A minibinder against a Fur family transcriptional regulator

The surface that this 82-residue binder covers on its target, a Fur family transcriptional regulator, consists of helices and two connecting loops, where arginines lie among threonines and nonpolar side chains. Every structure and effect here comes from prediction, with no binding measured.

Target sequence: MAVVEELTGREAVIQRLRDVGLRVTGPRLEVLTVLAAGGHLDVEAITTTARERLGTLTSQAVYEMLRHFQETGLVSKFDRPGLPAVFEISGPAHQHALCTSCGRVENVSATAPEPPRGALPQWRVDDAEVVFKGLCPDCRAGESAA

Starting binder: SKEELFEKFGFDLKNHKVVELKYGDITVPATIHYIGEDEMRVYYYDAKEGKIKSKKVKYDENYDFENNGEAEYEYILKKLLQ

Each trial swaps residues in the incumbent, the best binder so far.

The first trial is F65Y. The binder's loop residue Phe65 rests against the target's Val24, Thr25 and Leu29, and its backbone hydrogen-bonds to that of Val24. If you make this swap, predicted binding goes up, and the variant becomes the incumbent. Tyrosine keeps those contacts, while the backbones of the binder's Asp60 and Tyr63 gain hydrogen bonds to the target's Arg23, so the benefit may lie in a better seated loop.

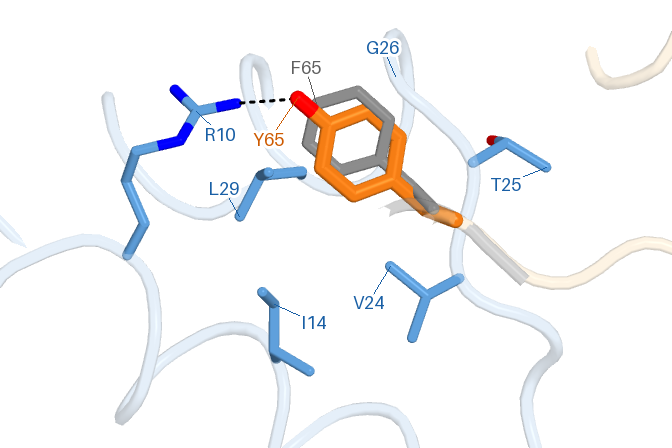
F65Y near the target's Val24, Thr25 and Leu29, with the old side chain gray, the new one orange and target residues blue. Each close-up shows one of several predicted models, with close polar atoms joined by dashes; the discussion ignores those that don't recur across predictions.

E37R changes a loop glutamate that forms a salt bridge with the target's Arg28, hydrogen-bonds to His68 and lies against Met65 and the like-charged Glu64. On this prediction, the swap would make binding far weaker. No reliable complex emerges. Repulsion from Arg28 probably outweighs anything arginine could gain from Glu64.

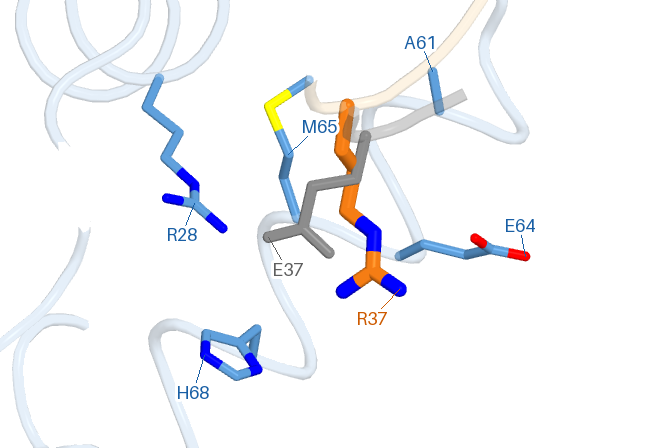
E37R beside the target's Arg28, Glu64, Met65 and His68.

I32N alters a second-strand residue that only grazes the target's Leu54 and Thr56. The computed outcome for engagement of the target is a loss. Asparagine is just as peripheral, but the binder's Asp38 loses its salt bridge to the target's Arg28. Isoleucine favors strands more than asparagine does and may help hold the binding surface in shape.

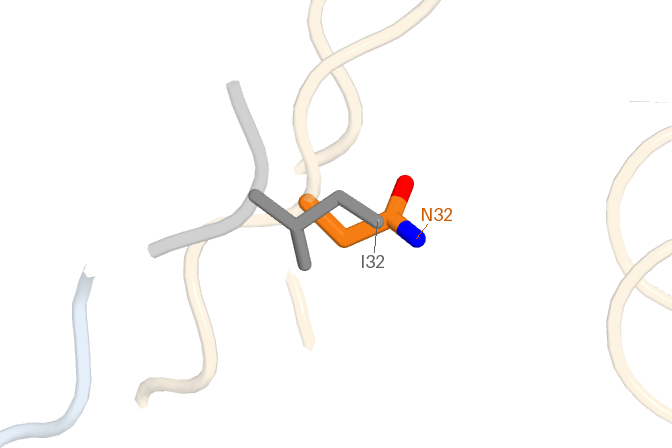
I32N, with no target residue close enough to be drawn.

Y63R replaces a loop tyrosine that leans on the target's Thr25 and bonds through its backbone to Arg23. Against the target, the swap is predicted to make a worse binder. Arginine merely brushes Arg23 and Val24, plausibly because it lacks the ring and brings positive charge to a positive patch.

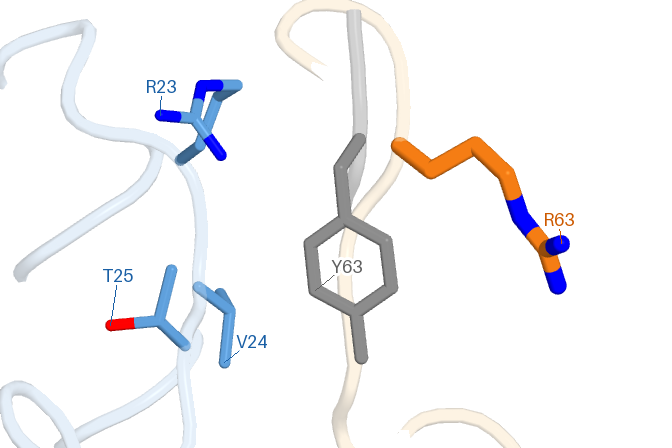
Y63R near the target's Arg23, Val24 and Thr25.

Y34A/E37N/E61R spans the interface. The binder's Tyr34, in the second strand, lies against the target's Pro27, Leu54 and Leu57 and pairs backbones with Thr56 and Thr58. Glu37 bridges to the target's Arg28, and the backbone of loop residue Glu61 bonds to Arg23. In the computational screen, the combination is predicted to weaken binding greatly. The binder finds no dependable placement. Losing a ring and both negative charges could each contribute.

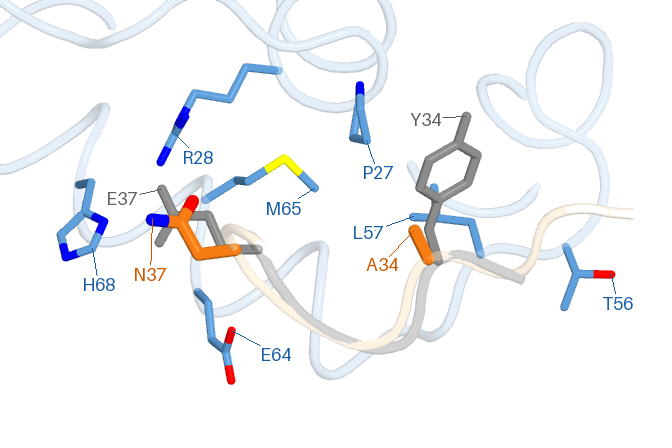
Y34A and E37N overlaid on the incumbent's pose, near the target's Pro27, Arg28, Leu57 and His68.

E37A/D38I removes neighboring loop acids, Glu37 paired with the target's Arg28, and Asp38 with Arg23 and Arg28. For this variant, the predicted affinity declines. Alanine still touches Arg28 and Met65 and makes a backbone hydrogen bond to Thr25, but isoleucine hardly reaches the target. The missing salt bridges are the likely cost.

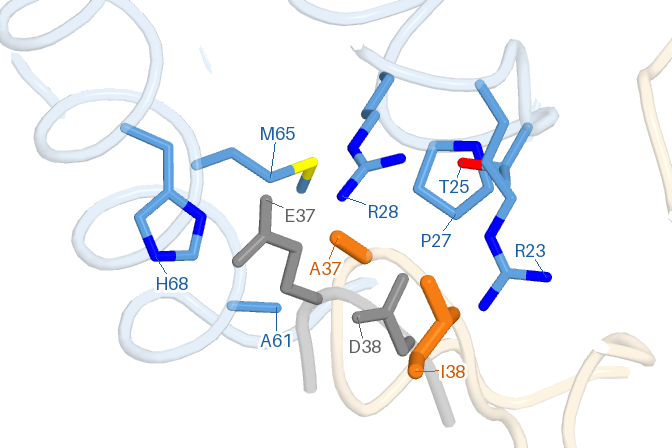
E37A/D38I near the target's Arg23, Thr25, Arg28 and Met65.

H16E/E61N changes two loops, where His16 hydrogen-bonds to the target's Thr56 and the Glu61 backbone to Arg23. If you make both swaps, modelled binding goes up, and this variant takes over as incumbent. Both new residues preserve those bonds, so the contacts explain little and neither swap can be singled out.

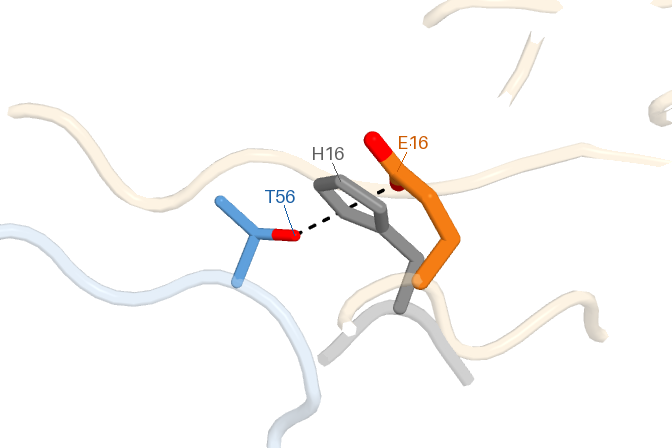
H16E beside the target's Thr56.

Y63F/E70L removes the hydroxyl from the ring lying on the target's Thr25 and replaces a second-helix glutamate that has no lasting target contact. On this prediction, the pair would make binding weaker. Phenylalanine stays on Thr25 and leucine makes no steady contact. The binder's Tyr65 loses a backbone hydrogen bond to the target's Arg18, suggesting an indirect effect.

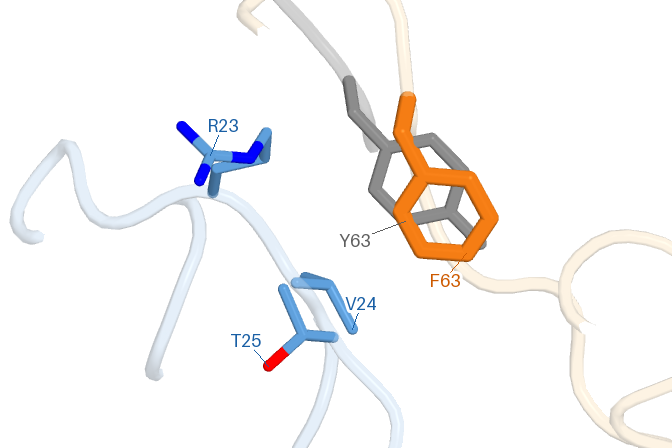
Y63F near the target's Arg23, Val24 and Thr25.

K17N/G36M/N67L comes next. The binder's loop residue Lys17 hydrogen-bonds to the backbone of the target's Arg53 and rests on Gly55. Gly36, in the second strand, skims the target's Ala61 and Glu64, while loop residue Asn67 has no steady partner. The predicted outcome for engagement is a large loss, with no trustworthy complex. Methionine may crowd the space glycine leaves, or asparagine may fall short of lysine's reach.

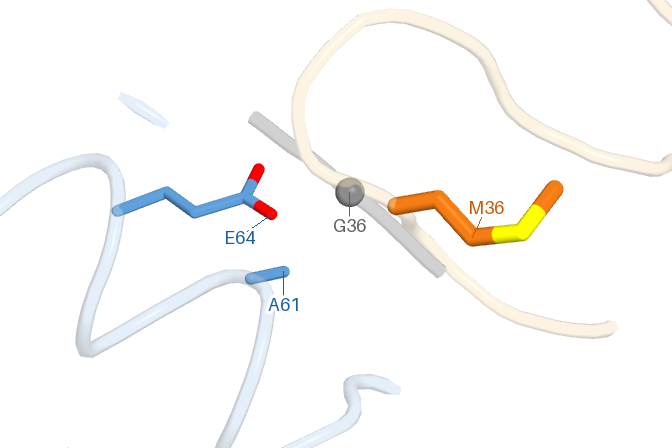
G36M overlaid on the incumbent's pose, beside the target's Ala61 and Glu64.

D60A/E70L changes a loop aspartate that here only brushes the target's Arg23, along with the helical glutamate that has no steady partner. Against the target, the pair makes an essentially unchanged binder in the model, and the incumbent stays. Neither new residue engages further. The binder's Glu66 gains a salt bridge to the target's Arg18, perhaps offsetting Tyr65's lost backbone bonds to Arg18 and Val24.

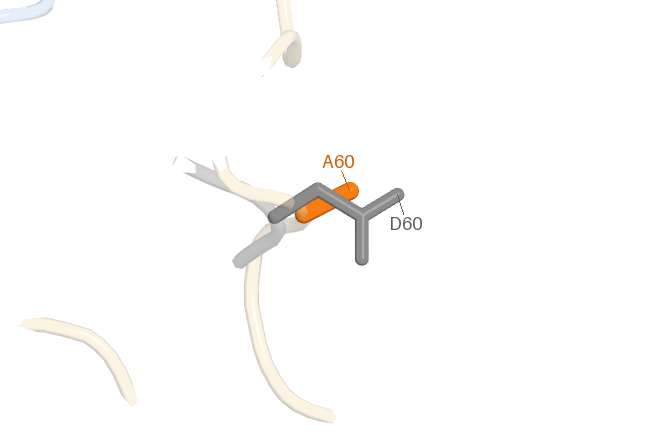
D60A, with no target residue close enough to be drawn.

I32Q/E37I/D38I replaces the isoleucine at the fringe of the target's Leu54 and Thr56, together with the acids that hold Arg23 and Arg28. In the screen, these swaps are predicted to weaken binding sharply. No convincing placement remains. The result echoes earlier trials at these positions, and nonpolar side chains are probably poor partners for the arginines.

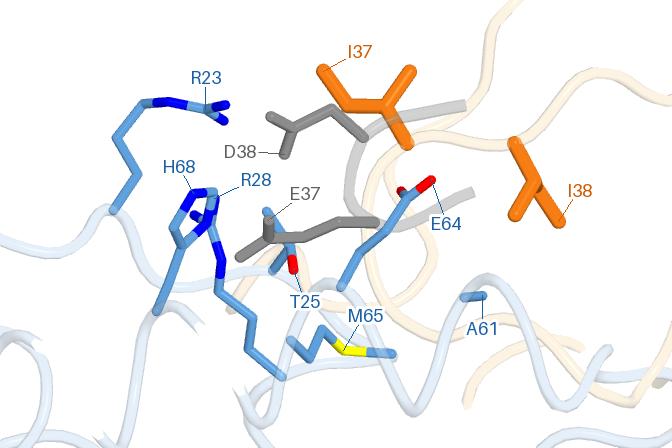
E37I and D38I overlaid on the incumbent's pose, near the target's Arg23, Arg28 and His68.

H33L/E37K/Y65A alters the binder's second-strand His33, which rests on the target's Thr56, and Glu37, the partner of Arg28. It also trims Tyr65, which by now hydrogen-bonds to the target's Arg10 as well as covering Val24, Thr25 and Leu29. For this variant, the computed affinity declines steeply, and the complex is no longer predicted with confidence. Charge reversal and loss of the ring are both plausible causes.

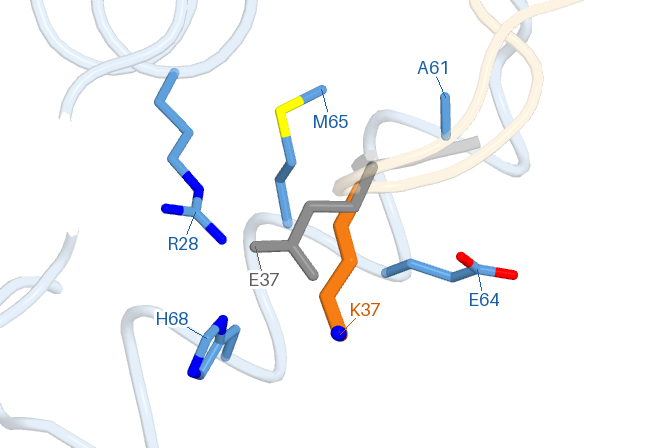
E37K beside the target's Arg28, Glu64, Met65 and His68.

K58E/Y63F/D64I changes a fourth-strand lysine without steady target contact, the tyrosine on the target's Thr25, and a loop aspartate that bridges to Arg18 and touches Val24. If you make these swaps, predicted binding goes up, giving a new incumbent. Neither Glu58 nor Ile64 holds a target contact, but the binder's Phe63 and Tyr59 now both lie against the target's Arg23. Aromatic packing around arginine may compensate for the lost salt bridge. Since Y63F also appears in a weaker variant, it cannot simply take the credit.

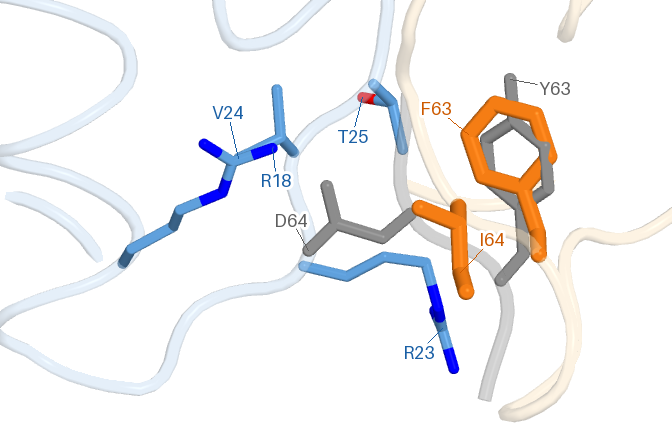
Y63F and D64I near the target's Arg18, Arg23, Val24 and Thr25.

Y65L/E72R replaces the ring covering the target's Ile14, Val24, Thr25 and Leu29, and a second-helix glutamate that hydrogen-bonds to the backbone of Gly26. On this prediction, the pair would make binding much weaker. Leucine reaches only Val24, arginine just skims Leu54, and the binder's Glu16 and Ile35 release the target's Thr56 and Thr58. Leucine probably underfills the patch, and arginine cannot accept a hydrogen bond as glutamate does.

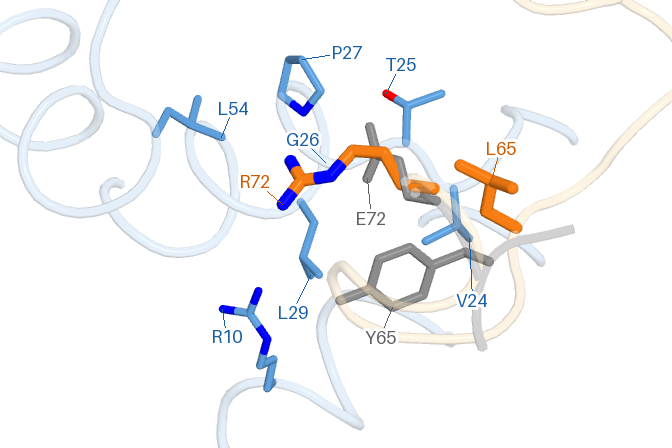
Y65L/E72R near the target's Val24, Gly26, Leu29 and Leu54.

E37A/N61F removes the glutamate facing the target's Arg28 and His68, and the asparagine now hydrogen-bonded to Arg23. The modelled outcome for engagement is a large loss. Alanine retains contact with Glu64 and Met65 only, and phenylalanine scarcely meets Arg23. Both lack the polar groups that probably secure these arginines.

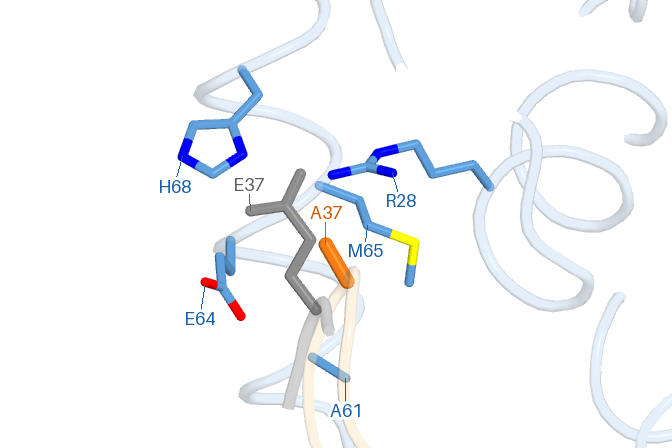
E37A beside the target's Arg28, Glu64, Met65 and His68.

E16L replaces the loop glutamate that hydrogen-bonds to the target's Thr56. Against the target, this swap is predicted to make a far worse binder, with no reliable placement. Histidine and glutamate can both supply that bond, whereas leucine cannot, which suggests that the position needs a polar side chain.

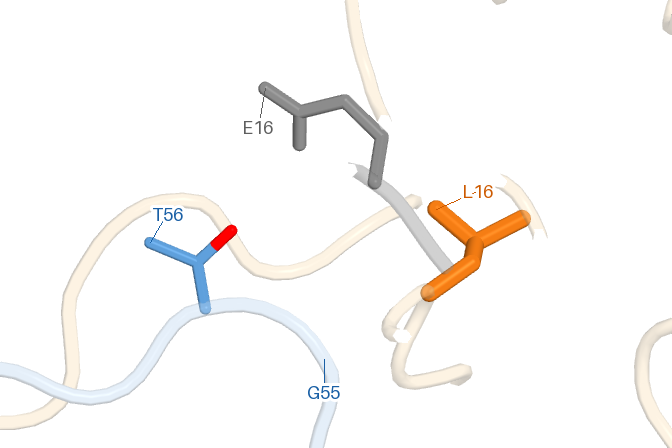
E16L overlaid on the incumbent's pose, beside the target's Gly55 and Thr56.

The best design overall carries H16E/K58E/E61N/Y63F/D64I/F65Y. It is predicted to bind far better than the starting binder, through a confidently modelled interface.

Final binder: SKEELFEKFGFDLKNEKVVELKYGDITVPATIHYIGEDEMRVYYYDAKEGKIKSKKVEYDNNFIYENNGEAEYEYILKKLLQ

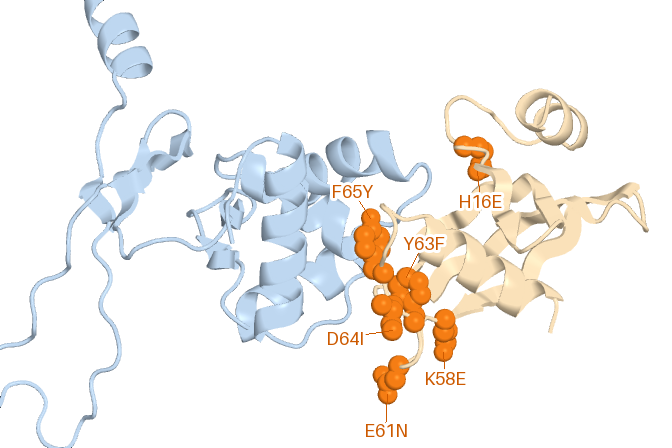
The whole final complex, with the target pale blue, the binder pale orange and side chains that differ from the start as orange spheres.

The predictions favor acids at binder positions 37 and 38, facing the target's Arg28 and Arg23. Every variant that replaces Glu37 fares worse. They also favor a hydrogen-bonding side chain at 16 for the target's Thr56, tyrosine at 65 over Ile14, Val24, Thr25 and Leu29, and an aromatic ring at 63 against Thr25 and Arg23. Ile32 appears to support the interface indirectly. The binder's Lys17, Tyr34, Gly36, Asn61 and Glu72 seem worth keeping, though they are replaced only in combination, while the salt bridge from position 64 can be given up in the right company. The swaps to avoid are positive charges near the target's Arg23 and Arg28, nonpolar residues in place of the polar contacts at 16, 37 and 38, and probably smaller side chains in place of the rings at 34 and 65.